Scientist: The target is an anti-sigma factor antagonist from Nocardia.

Target sequence: MNNRPDETRSPAADDPAADLCRRLDAVSESAGQVIVLHARGEIDAYTLPRWRSLLESAVPESAEGGHLVVDLDEVTFLSVRAVMVLTDLAQHLDRRGIGMHLADGRAATTIARVIDLAGMTEWISIHRDVATALAATAGPRSDT

Starting nanobody: EVQLVESGGGLVQAGGSLRLSCVASGIDISDDELAWYRQPPGNERDWVATIYEEITLYADSVKGRFTVSRDNAKNTLYLQMNSLEPEDTATYYCWDQDTSIWGQGTLVTVSS

Predicted complex (target, then binder):
């Protein structure tokens, strides 16, 4: 369940770039063909351009195949538009053979609902945590 | 000049229905992510429902009873509230996420 939006948000900051970093940041790590992006903060209309930039930077243009795991456990607000950015990225990455996985410790009920309503359940897998998402990248069809 | 104005609140008996309206002026809300929130007396503002394009989302406490919709020709957001319960008593606010603008609210009181 997403938290309430920040009702005290200032419409302008003295240093907009620093303010955006305080509101939304991410750290990526990689092992083999798996990239994990750990996001934190608020993803709303104000931070949406930064969201796009962080996602674009997480996956090198030369990458083919593999997986992107987006860890949302420390994200305190996630707009529908922010989820739709993920669905757009998932389709792009699918053309490059890269699978998208989302991890959200809050059981991702709102996120799952948006993805289902957008018709994107075949493109994005949702997991309760990063460990479960990583297990899914190991090939869920290996023993069928 | 830019504002959201809610209307349609009032006193209703439990089990009744109300439809809330939120009319935007000074901005076009057709492509915006829009939401309803409510603030029960003495409590914090809680999320109720969201609409963006064809996607509608509801808090668990209202799912199946409330319906969010919009009429872009009238620049208006709606909340249809059915099977109202005393726990639904609150001031209801509309919110435009894209502009961070809130309405001033409309009071709904549900008597038992």
């Amino acid at each position: 369940m997403n938290n309430r939006p920040d009702e005290t948000r200032s419409p302008a900051a003295d240093d907009p770039a620093a303010d955006l970093c305080r509101r939304l940041d991410a750290v990526s790590e990689s092992a083999g063909q798996v990239i994990v992006l750990h996001a934190r903060g608020e993803i709303d209309a104000y931070t949406l351009p930064r969201w796009r930039s962080l996602l674009e930077s997480a996956v090198p243009e030369s990458a083919e195949g593999g997986h992107l795991v987006v860890d949302l456990d420390e994200v305190t607000f996630l707009s529908v538009r922010a989820v739709m950015v993920l669905t757009d990225l998932a389709q792009h990455l699918d053309r490059r053979g890269i699978g998208m996985h989302l991890a959200d410790g809050r059981a991702a009920t709102t996120i799952a609902r948006v993805i289902d309503l957008a018709g994107m359940t075949e493109w994005i897998s949702i997991h309760r945590d990063v460990a479960t998402a990583l297990a899914a990248t190991a090939g869920p069809r290996s023993d069928t | 000049e830019v504002q959201l104005v809610e209307s349609g609140g009032g006193l209703v008996q439990a089990g009744g229905s109300l439809r809330l309206s939120c009319v935007a002026s000074g901005i076009d809300i057709s492509d915006d992510e829009l939401a309803w929130y409510r603030q029960p007396p003495g409590n914090e503002r809680d999320w109720v429902a969201t609409i963006y394009e064809e996607i509608t989302l509801y808090a668990d406490s209202v799912k199946g009873r409330f319906t969010v919709s919009r009429d872009n020709a009238k620049n208006t957001l709606y909340l249809q509230m059915n099977s109202l319960e005393p726990e639904d008593t609150a001031t209801y606010y509309c919110w435009d996420q894209d502009t961070s603008i809130w309405g001033q609210g409309t009071l709904v009181t549900v008597s038992s």

Colleague: The structures and every change in binding are computational predictions, with no measurement to confirm them.

Scientist: Numbering each chain sequentially, what does the first round, T50I+S100Q in the binder, do?

Colleague: The pair is predicted to be tolerated, with no real change in binding. Position 50 in CDR2 only grazes target V80 with either side chain. In CDR3, S100 hydrogen-bonds to target R9, whereas the longer Q100 bonds to target D44, and the pose shifts. One polar contact replaces another, and the starting design remains the current lead.

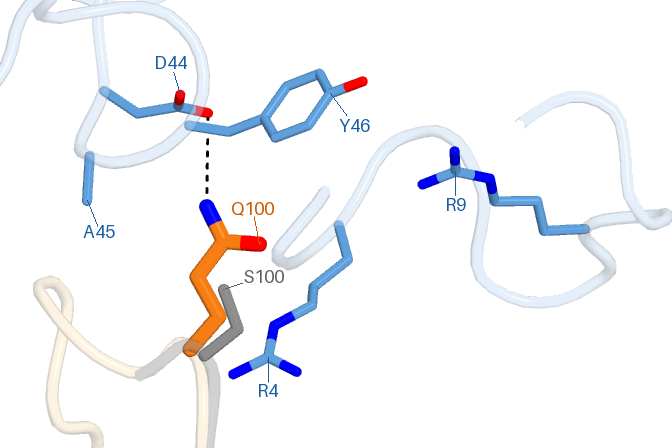
S100Q near target R9 and D44, with the old side chain in gray, the new one in orange and target residues in blue. These views use one predicted model apiece and draw its polar contacts as dashes; the text goes by what most predictions agree on, which may be fewer bonds.

Scientist: What about L57N?

Colleague: It is predicted to weaken binding greatly. L57 in CDR2 rests against R113 and V114 on a target helix, and with asparagine the binder cannot be placed reliably. Valine and the stem of arginine offer a greasy surface, which probably suits leucine better than a polar amide.

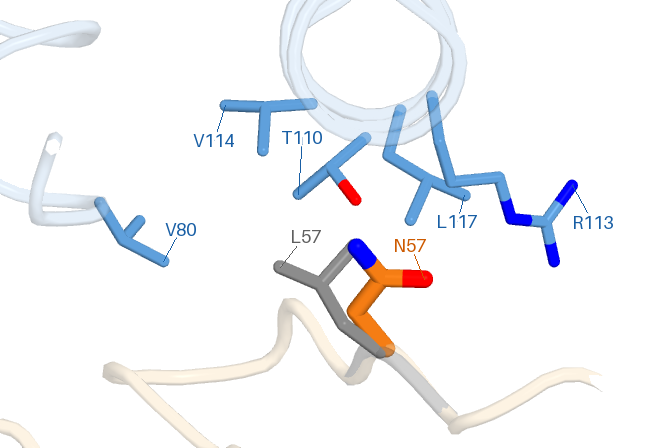
L57N overlaid on the lead's pose, beside target R113 and V114.

Scientist: And T50G+L57F?

Colleague: This pair is predicted to be very damaging, and no dependable pose emerges. Phenylalanine may be too bulky where L57 meets target R113 and V114, while glycine removes the side chain near target V80 and could loosen the binder's strand. Either could be responsible.

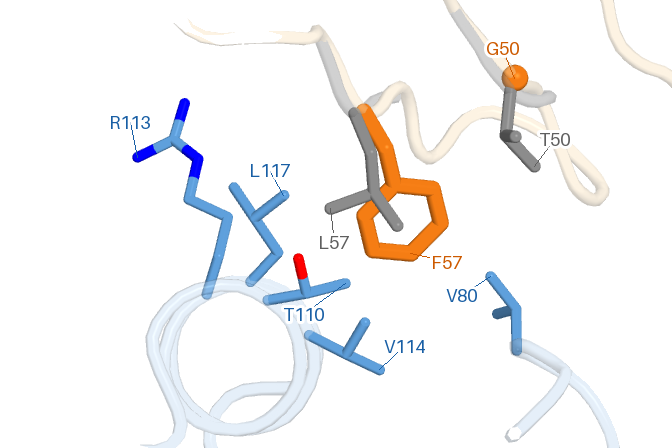
T50G+L57F overlaid on the lead's pose, near target V80, R113 and V114.

Scientist: How does E33K fare?

Colleague: That variant is predicted to bind far more weakly. E33 in CDR1 lies against target S79 and V80 and hydrogen-bonds to the backbone of V80 and R81. A carboxylate suits the exposed backbone NH groups at the start of a helix. Lysine cannot accept those bonds and would bring positive charge toward R81, which may be why its pose is uncertain.

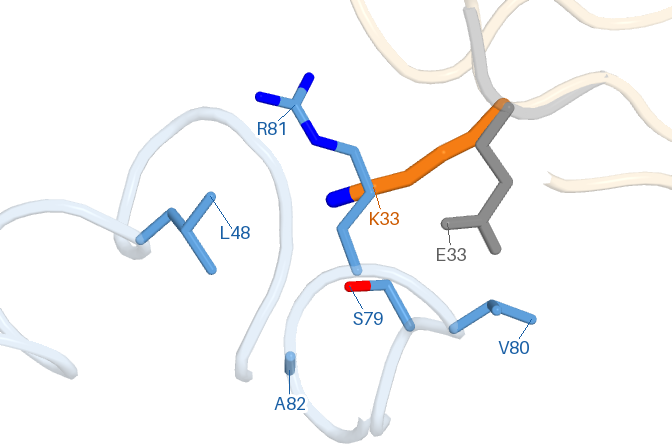
E33K overlaid on the lead's pose, by target S79, V80 and R81.

Scientist: What happens with Q97H?

Colleague: It is predicted to strengthen binding. Q97 in CDR3 sits against target loop residues D44 and A45 and hydrogen-bonds to the A45 backbone. Histidine keeps all that, adds contact with target S79 and R81, and hydrogen-bonds to S79. Its flat, polar ring seems to bridge two stretches of the target. This becomes the current lead.

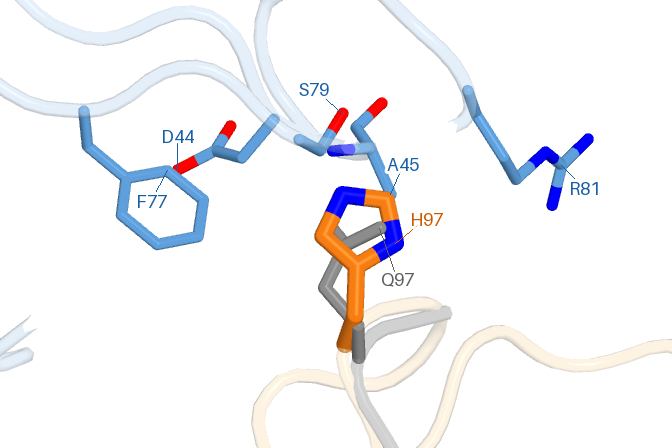
Q97H among target D44, A45, S79 and R81.

Scientist: With H97 in place, what does Y52V+L57F do?

Colleague: Binding is predicted to weaken sharply, and the binder's position becomes unclear. Y52 in CDR2 covers target V80 and R81, which valine may be too short to reach. L57F again puts a ring where leucine meets target R113 and V114. It has now appeared in two unfavorable pairs, making it suspect without isolating it.

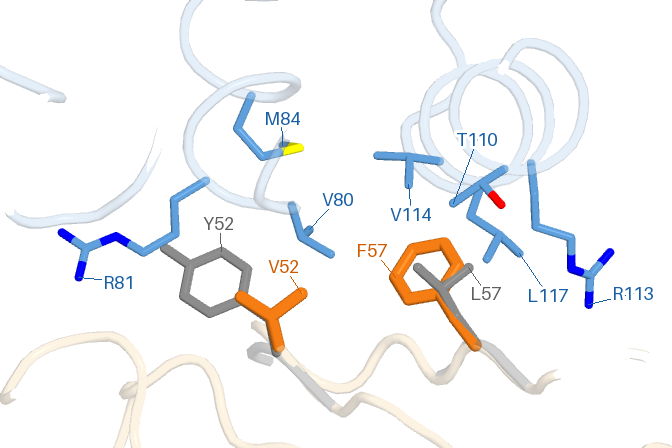
Y52V+L57F overlaid on the lead's pose, facing target V80, R81, R113 and V114.

Scientist: And I55W+S100R?

Colleague: Together they are predicted to be highly damaging, leaving no trustworthy pose. I55 in CDR2 nestles against target V80 and L117, where tryptophan may not fit. S100 has no stable target contact in this lead, but arginine adds length and charge there, so either mutation could contribute.

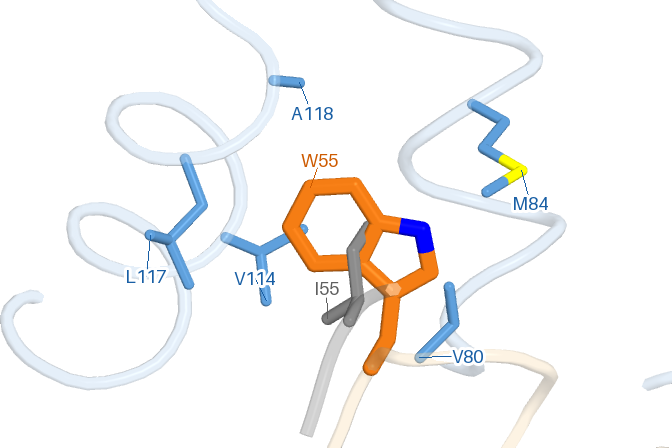
I55W next to target V80, M84, V114 and L117.

Scientist: What about T56P?

Colleague: A large loss of binding is predicted, with no well-defined complex. T56 in CDR2 only brushes target L117, so its contacts explain little. Proline restricts the backbone and removes an NH group, which could distort the stretch carrying binder residues I55 and L57.

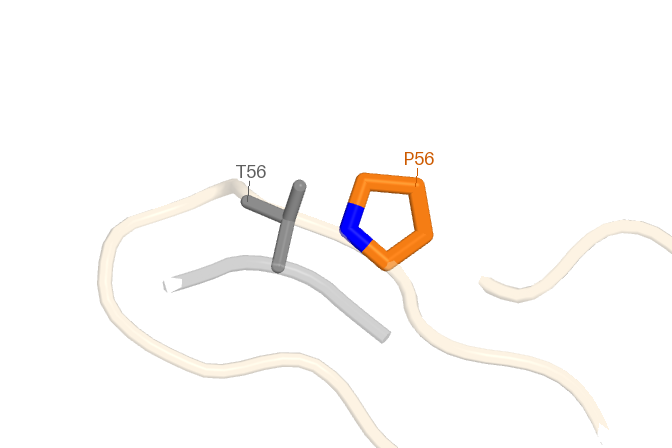
T56P, with no target residue close enough to be drawn.

Scientist: How about E33D+T56V?

Colleague: This variant is predicted to bind much more weakly, and its placement is unreliable. Aspartate keeps the charge of E33 but is one carbon shorter, so it may not reach the backbone of target V80 and R81. Valine resembles T56 in shape but lacks its hydroxyl. Lost reach is plausible, though the two effects are not separated.

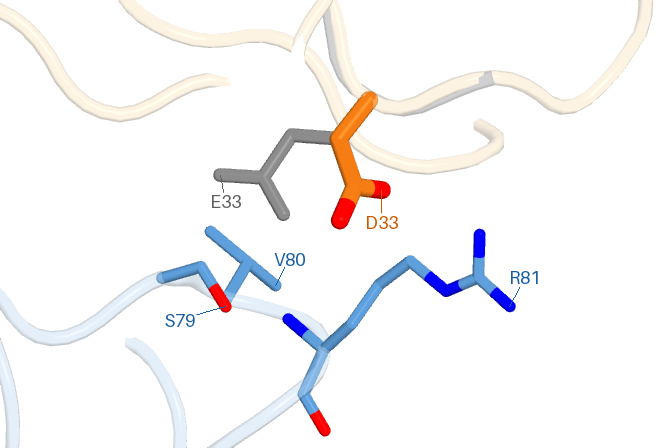
E33D overlaid on the lead's pose, near target S79, V80 and R81.

Scientist: What does Y52L do?

Colleague: It is predicted to be advantageous. Leucine touches target V80 and R81 just as tyrosine does, so the aromatic ring appears dispensable. Nearby, binder D31 gains a backbone hydrogen bond to R81, while binder E33 stops packing against that residue. The smaller hydrophobic side chain may let CDR1 settle differently. The current lead now carries Y52L and Q97H.

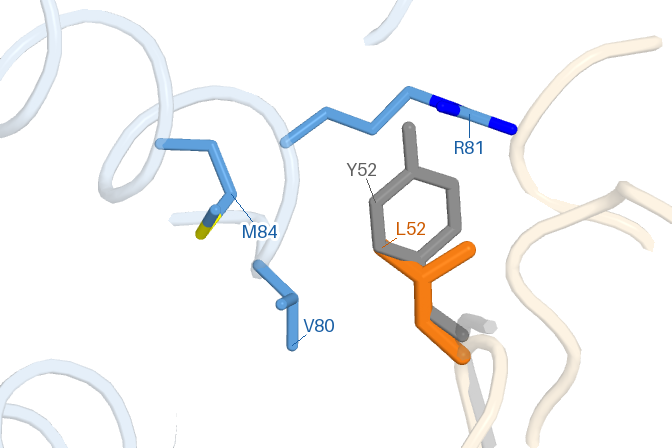
Y52L beside target V80, R81 and M84.

Scientist: And D32E?

Colleague: It is predicted to weaken binding substantially. This CDR1 position makes only glancing contact with target R81 before and after, although D98 in CDR3 loses its packing against R81. The extra carbon may disturb the arrangement around that arginine, but the contacts don't fully explain so large an effect.

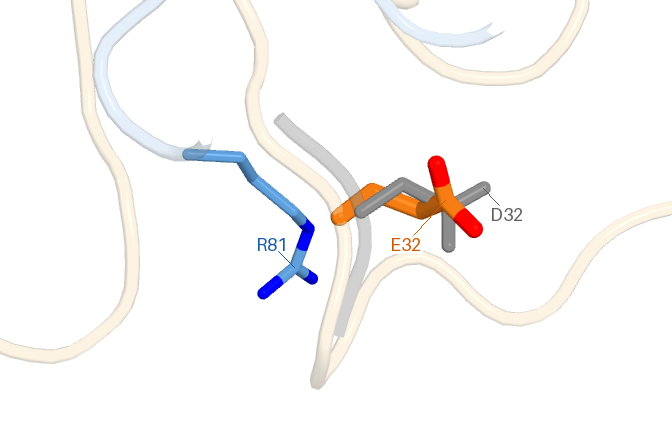
D32E near target R81.

Scientist: What comes of L57I+H97R?

Colleague: The combination is predicted to be severely damaging, with no convincing pose. L57 lies along target T110, R113 and V114, and isoleucine changes only its branching. Arginine is the bigger departure, replacing the ring between target D44, A45, S79 and R81 with a long cation close to R81. That makes H97R the likelier cause, though this round cannot establish it.

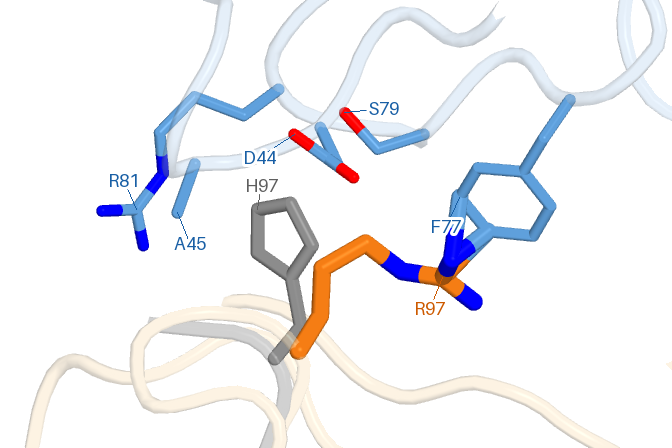
H97R amid target D44, A45, S79 and R81.

Scientist: And H97D?

Colleague: Much weaker binding is predicted. Aspartate still hydrogen-bonds to the backbone of target A45 and gains a backbone hydrogen bond to target R9. However, it loses histidine's packing and the bond to target S79, and puts negative charge near target D44. Binder W95 and D98 also lose their packing on target F77 and R81, respectively. Repulsion and a poorly filled site probably both matter.

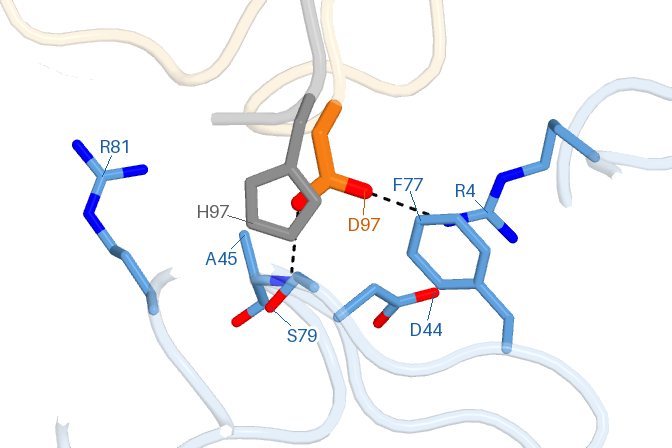
H97D by target D44, A45, F77, S79 and R81.

Scientist: How does S30G+L57I fare?

Colleague: This variant is predicted to bind more tightly. Position 30 in CDR1 has no lasting target contact with either residue. I57 keeps target T110, R113 and V114 and adds V80, while binder I55 gains target M84. Branching nearer the backbone may fit better between the two helices, although glycine could help through loop flexibility. Both mutations enter the current lead, and the result adds to the suspicion of H97R in the earlier pair.

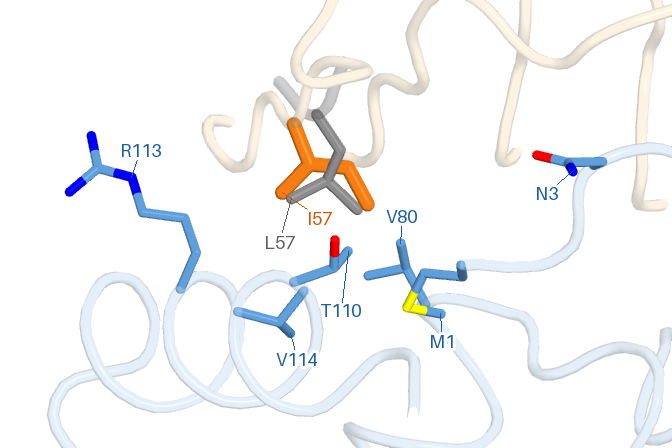
L57I alongside target V80, T110, R113 and V114.

Scientist: What about D32Y+L52H?

Colleague: They are predicted to weaken binding markedly, and the pose is unresolved. Tyrosine puts a large ring where D32 just skims target R81, and histidine brings polarity to where L52 covers target V80 and R81. Either change could upset the fit.

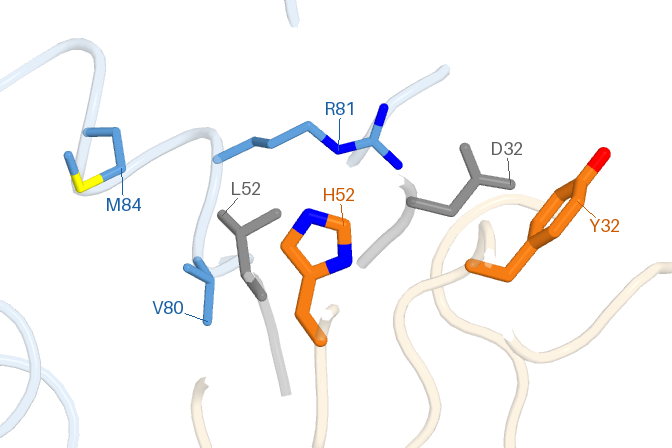
D32Y+L52H near target V80, R81 and M84.

Scientist: And I55L+I57L?

Colleague: The pair is predicted to bind far more weakly. I55 touches target V80, M84, V114 and L117, but L55 keeps only L117. L57 loses V80 while retaining T110, R113 and V114, and binder H97 loses contact with target F77. Leucine is about as hydrophobic as isoleucine, so shape is the likely issue. Position 55 loses more contact, but its effect isn't isolated.

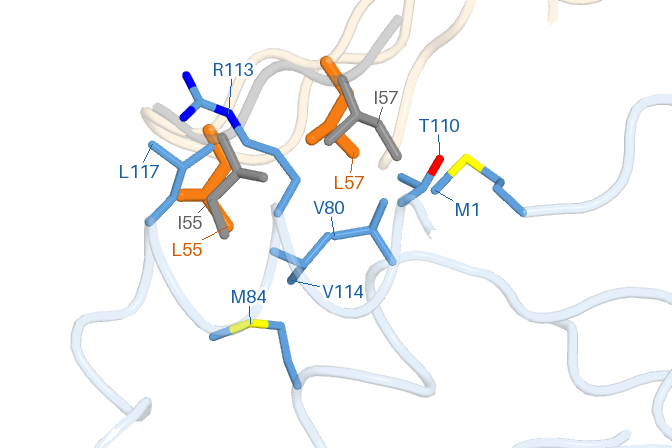
I55L+I57L facing target V80, M84, R113, V114 and L117.

Scientist: What does D31N+L52E do?

Colleague: It is predicted to be strongly damaging, and the binder finds no reliable placement. D31 bonds to target R81 through its backbone, which asparagine could also do, but it gives up a negative charge near that arginine. Glutamate at 52 might attract R81, yet would put charge against hydrophobic target V80. Both are possible causes.

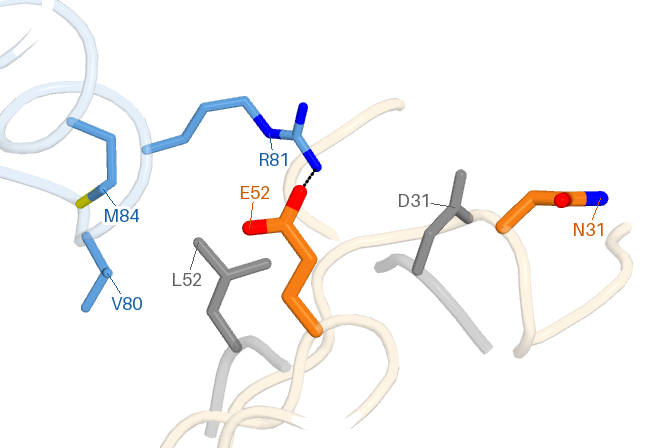
D31N+L52E near target V80, R81 and M84.

Scientist: Which design comes out best overall?

Colleague: The one carrying S30G+Y52L+L57I+Q97H. It is predicted to bind far more tightly than the starting nanobody, and its interface is modelled with confidence.

Final sequence: EVQLVESGGGLVQAGGSLRLSCVASGIDIGDDELAWYRQPPGNERDWVATILEEITIYADSVKGRFTVSRDNAKNTLYLQMNSLEPEDTATYYCWDHDTSIWGQGTLVTVSS

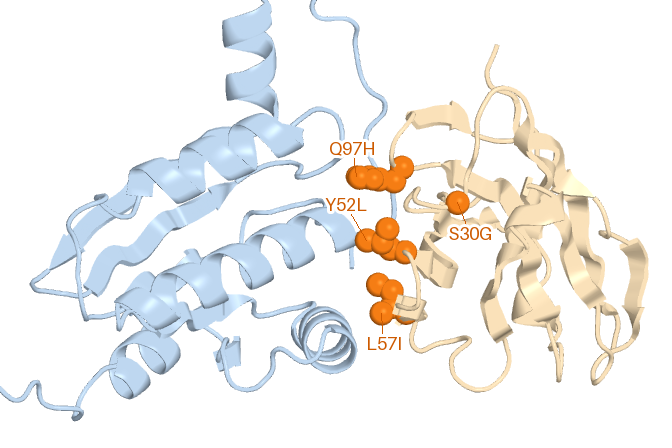
The final complex, with the target in pale blue, the binder in pale orange and side chains that differ from the start as orange spheres.

Scientist: So what does this target want from a binder?

Colleague: The predictions favor medium-sized aliphatic side chains in CDR2. L52 covers target V80 and R81, while I55 and I57 together fit the helical surface formed by V80, M84, T110, R113, V114 and L117.

They also favor precise polar contacts beside that patch. Binder E33 accepts hydrogen bonds from the backbone of target V80 and R81, and binder D31 and D98 hold R81 through a backbone hydrogen bond and a salt bridge, respectively. At 97, histidine does best, bridging target D44 and A45 with F77, S79 and R81. Binder Y37, R45, W95 and W102 contact the target's N-terminal loop, with W95 also on F77, though no mutation probes them.

The clearest things to avoid in the binder are lysine at 33, aspartate at 97, asparagine at 57, proline at 56 and glutamate at 32. Large rings at 55 or 57, histidine or glutamate at 52, and arginine at 97 also look unfavorable, but that evidence comes only from paired mutations.